The target is an Activator of Hsp90 ATPase homologue 1/2-like C-terminal domain-containing protein from Gammaproteobacteria, possibly a single domain of it. The site lies mostly on strands, bordered by loops and a stretch of helix, and the binder is an antibody Fv.

Target sequence: MHEVKLEIKFDAPVEALYQAWYKPELLLQWFAPGEMILTQAMSSFSVGGKYRMVMQDPDYQQYLITGEYLQIEENRYLVFTWQVDEQEPVSQVRLTFERLNDSTSSLTLVHSELPDQAMQEHYQAHWIASLEKLSLLTL

Starting design: VH: EVQLVQSGAEVKKPGASVKVSCKASGYIFAAQAMHWVRQAPGQGLEWIGGIIPYYGKPIYRRKFQGRVTMTADTSTSTVYMELSSLRSEDTAVYYCARDEEFAAGYWGQGTLVTVSS VL: DVQVTQSPSSLSASVGDRVTITCRSSQSVRRSNDLNLLSWYLHKPGKAPQLLIYEASNRASGVPDRFSGSGSGTDFTLTISSLQPEDFATYYCMQQLKDPQTFGQGTKVEIK

The two are predicted to dock like this:
């Protein structure tokens, strides 16, 4: 079993950081690595609810990401499944949010159930690049 | 609310060019595909092409390649379509439309372009 | 190119009738399991087209419950369960899976 684990501090209140992970208008601004963009985001934000996102690269290649919310605890936890283009295997992303003070917060991201080291390295680069965009977003 | 407002009607002679604008408001302009669609008199809807403003690289229907240029100006949230070497069969109402959830969910009011000699 | 063919080209119906319009694509427009990139539009003279149905079966915001869409792959149907006077229009289906994106030729619905 392979996983990615990242711990990142943000200059944003924990509430704003948390909302950036489920509100479609916020996801559309940051939730794609590097030169990729998110062109669609849909979310039924409830336990058992489903989400769908479309990422697009500069060559117009599209990636359809789908999943299901497994755990939601406002401003503390968010756990969801992750699958690209209906390819196996399904993996899991767990987010832990902590308030550091009224204007700063931290995020721990664990993307687990990855099939091999190549996929772990891929998602480590993916999340680092995506979270860089999030850190630049004015929340 | 999303709004798409197009430039006014145009009357052109064969061989001329026309440039139609479509100004977007109320949403994140850069990431959403913008399409151009026309309807000639007595005809159905015809897709001309589309552009994602962030990338600025249009895709055109083959019959229009070489005559159409689509551009986007993100600073003004405006997309343009220029059609050159106009013919009488290019007489049509031209619409801009913005993608939402894999469908053209928002449409401009239309711009009548009349090509007559 | 993906050809999209509607049937019928036109029809006349009375208020209250059930109306069915079909759309067939020359290639599958299925992107994934439950995602078919086919949409339906209503178009009246002098007005912009209006999205009715997206992803084959999802009703767009503000569209009355009498409109429904179904189908997958290559065969799709728009149904108006009880035709109203304001439903007199031309209806188009559109595929957006492959470029060039293509419309059906349209179905004109006339109300007596």
């Amino acid at each position: 079993m392979h996983e990615v684990k990242l711990e990142i501090k943000f200059d944003a209140p924990v509430e704003a950081l948390y909302q950036a992970w489920y509100k479609p208008e916020l996801l559309l601004q940051w939730f794609a690595p590097g030169e990729m963009i998110l062109t669609q985001a849909m979310s039924s934000f409830s336990v058992g609810g489903k989400y769908r996102m479309v990422m697009q690269d500069p060559d117009y290649q599209q990636y359809l990401i789908t999943g299901e919310y497994l755990q939601i605890e406002e401003n503390r936890y968010l756990v969801f499944t992750w699958q690209v283009d209906e390819q196996e295997p399904v993996s899991q992303v767990r987010l832990t949010f902590e308030r550091l003070n009224d204007s700063t917060s931290s995020l721990t991201l664990v993307h687990s159930e990855l099939p091999d080291q190549a996929m772990q390295e891929h998602y480590q680069a993916h999340w680092i690049a995506s979270l860089e965009k999030l850190s630049l977003l004015t929340l | 609310e999303v709004q798409l407002v197009q430039s006014g009607a145009e009357v052109k002679k064969p061989g001329a060019s026309v440039k139609v604008s479509c100004k977007a408001s109320g949403y994140i302009f850069a990431a959403q595909a913008m399409h151009w669609v026309r309807q000639a008199p007595g005809q159905g809807l015809e897709w001309i092409g589309g552009i994602i403003p962030y990338y600025g690289k249009p895709i055109y229907r083959r019959k229009f390649q070489g005559r159409v240029t689509m551009t986007a100006d993100t600073s003004t949230s405006t997309v343009y379509m220029e059609l050159s070497s106009l013919r009488s069969e290019d007489t049509a109402v031209y619409y801009c439309a913005r993608d939402e959830e894999f469908a053209a969910g928002y449409w401009g009011q239309g711009t009548l372009v009349t090509v007559s000699s | 190119d993906v050809q999209v063919t509607q049937s019928p080209s036109s029809l006349s119906a009375s208020v209250g009738d059930r109306v069915t319009i079909t759309c067939r694509s020359s290639q599958s427009v299925r992107r994934s399991n439950d995602l078919n990139l086919l949409s339906w539009y209503l178009h009246k003279p002098g007005k912009a087209p209006q999205l009715l149905i997206y992803e084959a079966s999802n009703r767009a915001s503000g569209v009355p419950d009498r409109f429904s869409g179904s189908g997958s792959g290559t065969d799709f149907t728009l149904t108006i369960s009880s035709l109203q006077p304001e439903d007199f229009a031309t209806y188009y289906c559109m595929q957006q899976l492959k470029d060039p994106q293509t419309f059906g030729q349209g179905t004109k619905v006339e109300i007596k």

All structures and changes in binding described here are computed predictions, not measurements. Binder residues are marked HC (heavy chain) or LC (light chain) and numbered sequentially along each chain.

The first candidate is LC N33K, in CDR-L1, where the asparagine rests against target Glu86 and hydrogen-bonds to it through both backbone and side chain. It is predicted to bind better than the start and becomes the running best. The lysine keeps only the backbone bond, so direct contacts do not explain the gain, though a positive charge near target Asp85 and Glu86 may help.

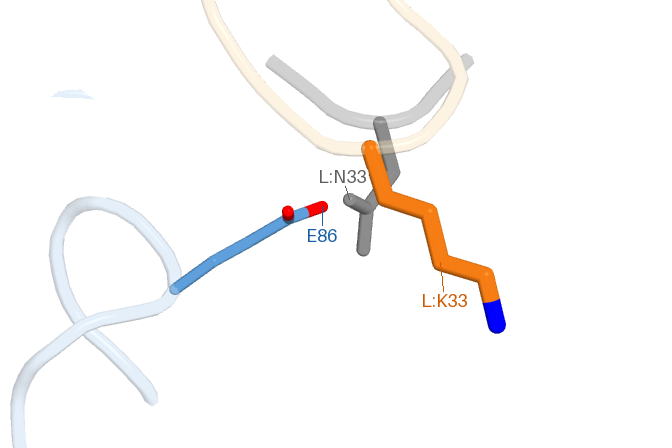
LC N33K beside target Glu86, with the old side chain gray, the new one orange and target residues blue. In every panel, a dashed line is a polar contact in that particular model; the description keeps to bonds found in a majority of the models.

HC F102D replaces a CDR-H3 ring that lies across target strand residues Gln40, Arg52 and Val54. Predicted affinity decreases sharply, and the phenylalanine stays. The candidate cannot be placed reliably on the target. A small carboxylate probably cannot cover this surface, even with an arginine nearby.

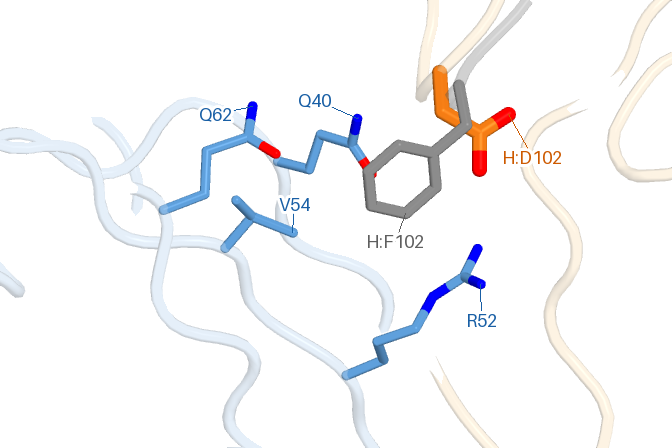
HC F102D with target Gln40, Arg52, Val54 and Gln62.

HC Y55P/LC S32G alters both chains. The CDR-H2 tyrosine hydrogen-bonds to the target backbone at Glu35, Ile37 and Gln56 and nestles among Ile37, Gln56, Asp57, Pro58 and Tyr60; the serine touches target Glu86. The pair scores far below the running best and is dropped. No dependable binding geometry emerges. Losing the tyrosine's network is the likelier cause, but the two effects are not separated.

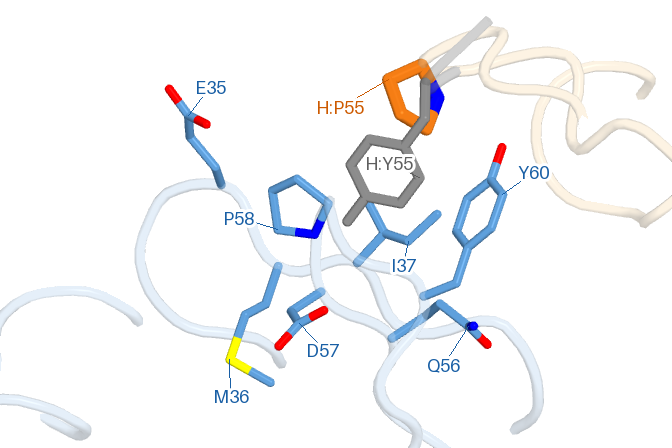
HC Y55P overlaid on the running best's pose, with target Glu35, Ile37, Gln56 and Tyr60.

Next is HC K57F. This CDR-H2 lysine hydrogen-bonds to the backbone of target Pro58, and lies against target Tyr60 while bonding to it through its own backbone. The candidate is a much poorer predicted binder and is set aside. Its placement is uncertain; a rigid ring with no hydrogen-bond donor may fit badly beside this target loop.

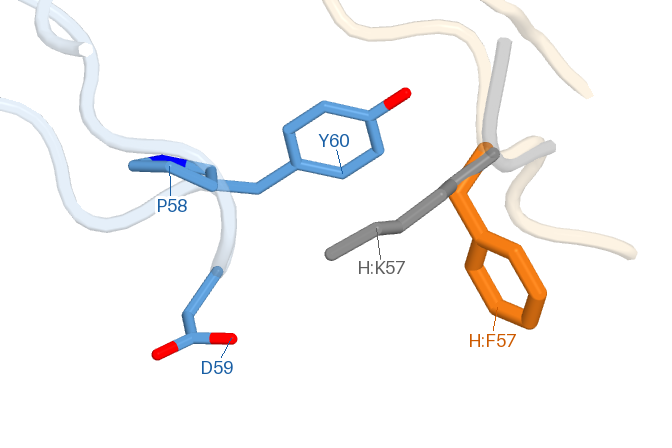
HC K57F overlaid on the running best's pose, with target Pro58, Asp59 and Tyr60.

HC A31V enlarges a CDR-H1 alanine that only grazes target Ile37, Leu38 and Thr39. Predicted affinity increases, and the mutation joins LC N33K in the running best. The valine sits against target Ile37, and HC Ile28 now reaches target Leu28. This added nonpolar contact seems to outweigh two losses: the hydrogen bond from HC Gln32 to the target Thr39 backbone, and the contact of HC Ile52 with target Gln56.

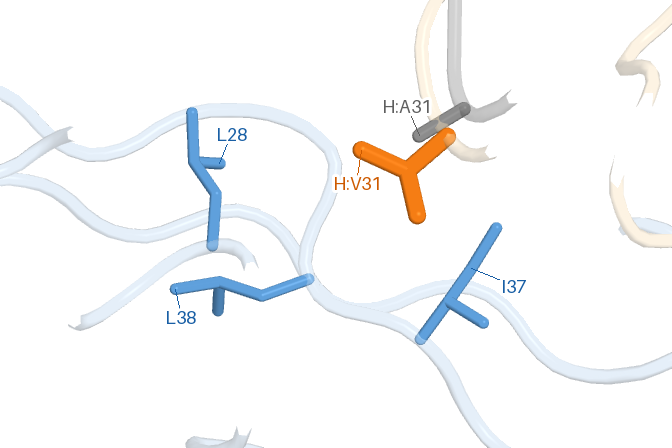
HC A31V with target Leu28, Ile37 and Leu38.

In CDR-L1, LC L35F changes a leucine that leans on target Leu64. The candidate is predicted to bind far more weakly, so leucine is retained. The ring still meets target Leu64 and adds Arg52, which leaves the loss unexplained by contacts alone. It may crowd that arginine, which also serves HC Phe102 and LC Glu55.

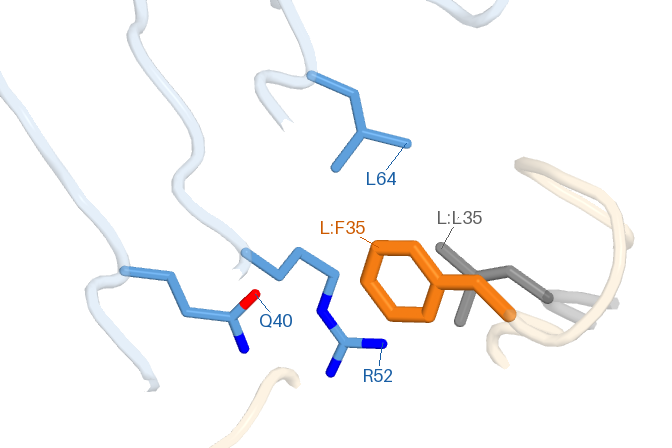
LC L35F with target Gln40, Arg52 and Leu64.

HC Y55K returns to the tyrosine bonded to the target backbone at Glu35, Ile37 and Gln56, this time as a single mutation. It scores far below the running best and is not kept. The complex has no well-defined arrangement. Lysine can donate hydrogen bonds, but presumably cannot reproduce the ring's fit among target Ile37, Pro58 and Tyr60.

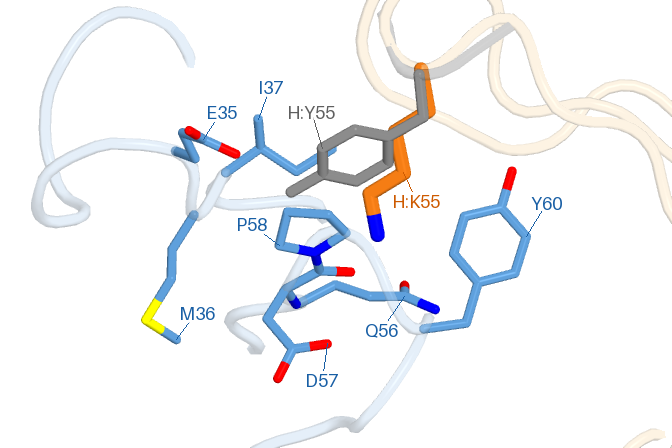
HC Y55K overlaid on the running best's pose, with target Glu35, Ile37, Gln56 and Pro58.

LC R31H replaces a CDR-L1 arginine that forms a salt bridge with target Asp85, hydrogen-bonds to Gln62 and lies along Leu64. Predicted affinity decreases steeply, and the arginine stays. No pose can be trusted. Histidine, shorter and mostly neutral, is unlikely to sustain the salt bridge.

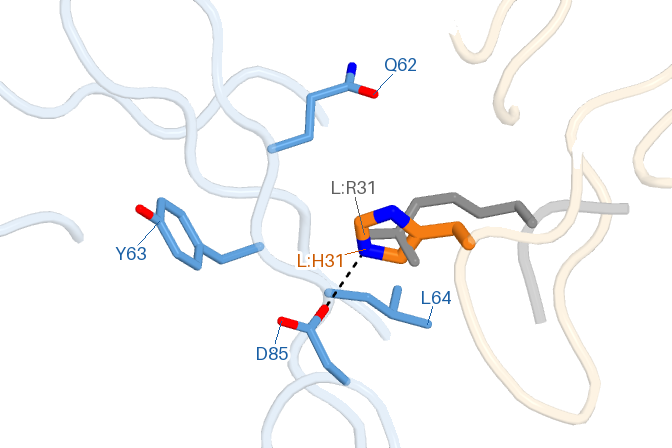
LC R31H with target Gln62, Tyr63, Leu64 and Asp85.

HC Y54R/LC K33H exchanges a CDR-H2 tyrosine touching target Ile37 and the lysine whose backbone bonds to target Glu86. The combination is predicted to bind worse and is discarded. HC Arg54 still meets target Ile37 but comes near the like charge of target Lys133, while LC His33 loses the bond and only brushes target Glu86. Either change could be responsible.

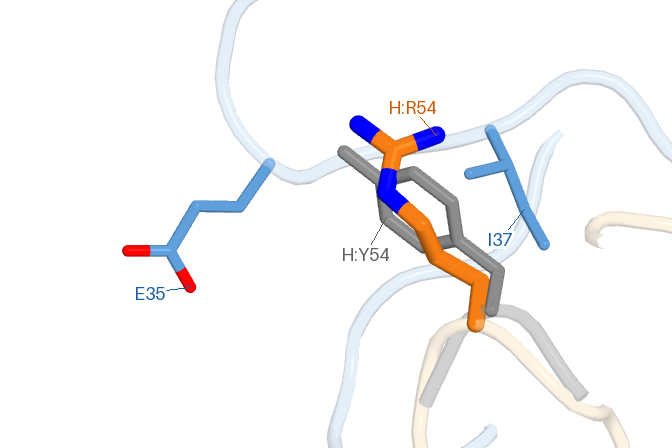
HC Y54R with target Glu35 and Ile37.

HC I59M/F102H changes the CDR-H2 isoleucine beside target Tyr60 and the ring covering target Gln40, Arg52 and Val54. This is a far poorer predicted binder, leaving the running best unchanged. Its contacts cannot be read with confidence. Given HC F102D, a more polar residue at HC 102 is a plausible cause, although the methionine may contribute.

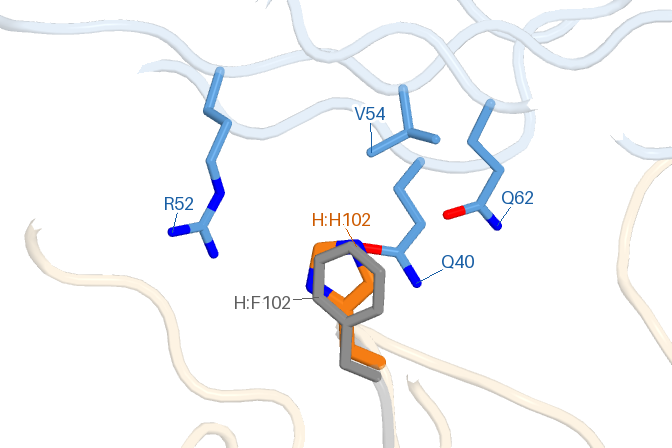
HC F102H with target Gln40, Arg52, Val54 and Gln62.

HC I52F puts a ring in place of a CDR-H2 isoleucine that currently contacts target Tyr60. It scores below the running best and is not carried forward. The phenylalanine reaches target Thr39, Gln56 and Tyr60, and that tyrosine gains contact with HC Lys57 while losing it with HC Tyr55. The extra bulk may disturb its neighbours more than it helps.

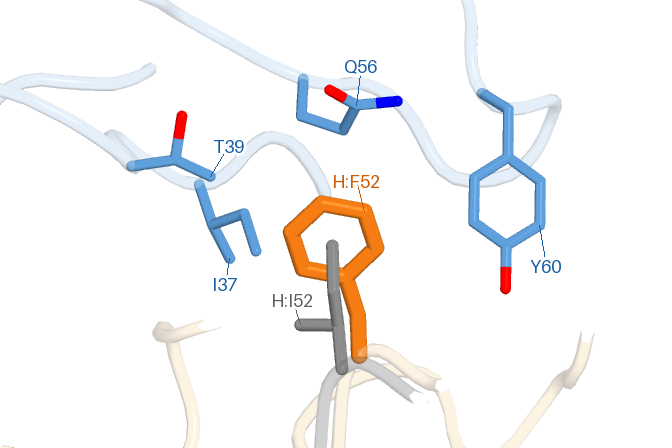
HC I52F with target Ile37, Thr39, Gln56 and Tyr60.

HC Q32I/E101Y replaces a CDR-H1 glutamine, now only skimming target Leu28 and Thr39, and a CDR-H3 glutamate that rests on target Met42. The candidate is predicted to bind more tightly and becomes the running best. HC Ile32 makes only slight contact with target Thr39, while HC Tyr101 stays on target Met42 and adds a hydrogen bond from its backbone to target Gln40. A ring plausibly suits methionine better than a carboxylate does, but neither mutation is tested alone.

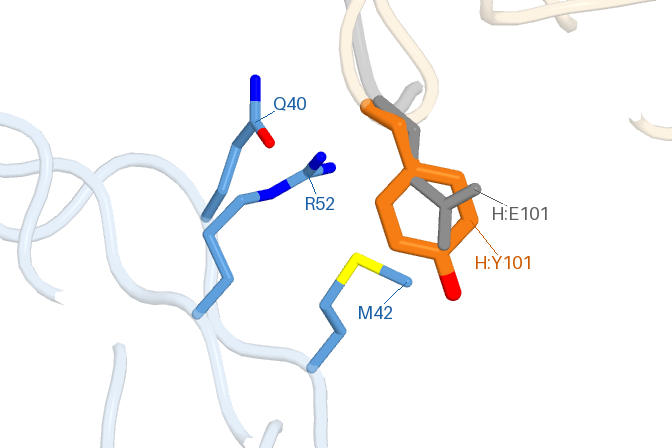
HC E101Y with target Gln40, Met42 and Arg52.

LC R31D reverses the charge of the arginine that pairs with target Asp85 and touches Leu64. It is predicted to bind much worse and is rejected. No reliable complex results. Aspartate would face another acid, and together with LC R31H this suggests a need for a long, positive side chain.

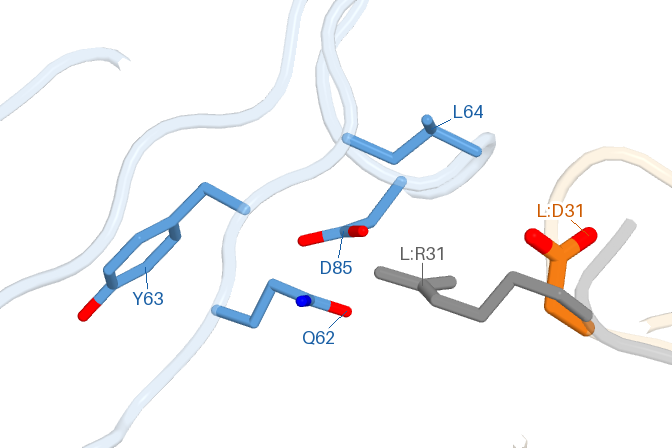
LC R31D overlaid on the running best's pose, with target Gln62, Tyr63, Leu64 and Asp85.

HC Y55M places a flexible, nonpolar side chain where the tyrosine bonds to the target backbone and contacts target Ile37, Asp57 and Pro58. Predicted affinity decreases greatly, so the tyrosine remains. Methionine fits against target Ile37, Gln56, Asp57, Pro58 and Tyr60 but makes none of the hydrogen bonds. Filling the space is apparently not enough.

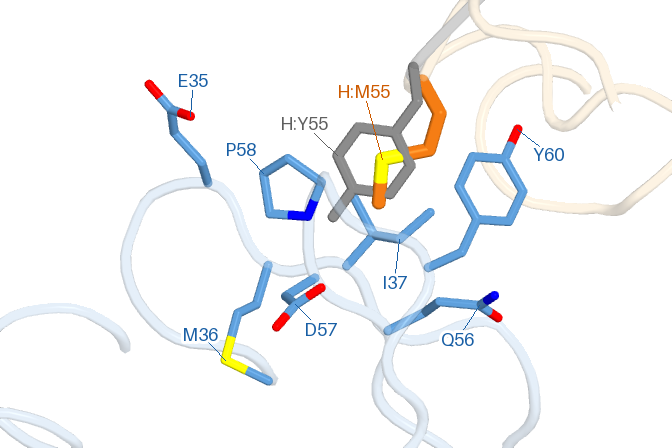
HC Y55M with target Glu35, Ile37, Gln56, Asp57, Pro58 and Tyr60.

The best design overall carries HC A31V/Q32I/E101Y and LC N33K. It is predicted to bind far better than the start, with a confidently modelled interface.

Final design: VH: EVQLVQSGAEVKKPGASVKVSCKASGYIFAVIAMHWVRQAPGQGLEWIGGIIPYYGKPIYRRKFQGRVTMTADTSTSTVYMELSSLRSEDTAVYYCARDEYFAAGYWGQGTLVTVSS VL: DVQVTQSPSSLSASVGDRVTITCRSSQSVRRSKDLNLLSWYLHKPGKAPQLLIYEASNRASGVPDRFSGSGSGTDFTLTISSLQPEDFATYYCMQQLKDPQTFGQGTKVEIK

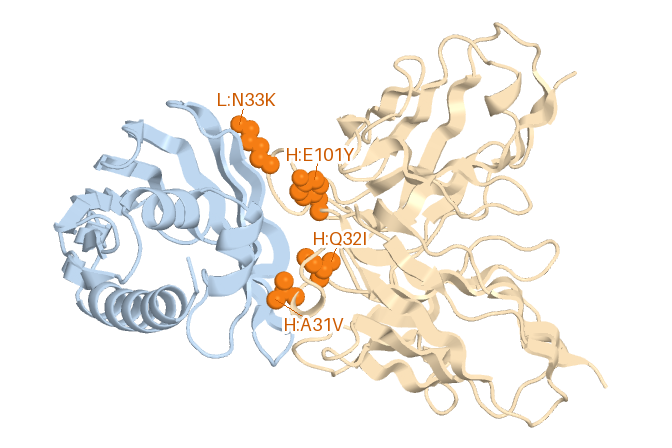
The final complex, with the target pale blue, the binder pale orange and side chains that differ from the start as orange spheres.

Against this target, the predictions favor three anchors: a tyrosine at HC 55 that hydrogen-bonds to the target backbone, a nonpolar ring at HC 102 over target Gln40, Arg52 and Val54, and an arginine at LC 31 paired with target Asp85. They also strongly prefer lysine at HC 57 and leucine at LC 35 to phenylalanine. Around these, they favor valine at HC 31 against target Ile37, lysine at LC 33 near target Glu86 and, as a pair, isoleucine at HC 32 with tyrosine at HC 101, the latter on target Met42. They argue against giving up the anchors' hydrogen bonds or positive charge, placing an acid at HC 102 or LC 31, and enlarging HC 52 or LC 35 to phenylalanine, even though the larger residue touches more of the target.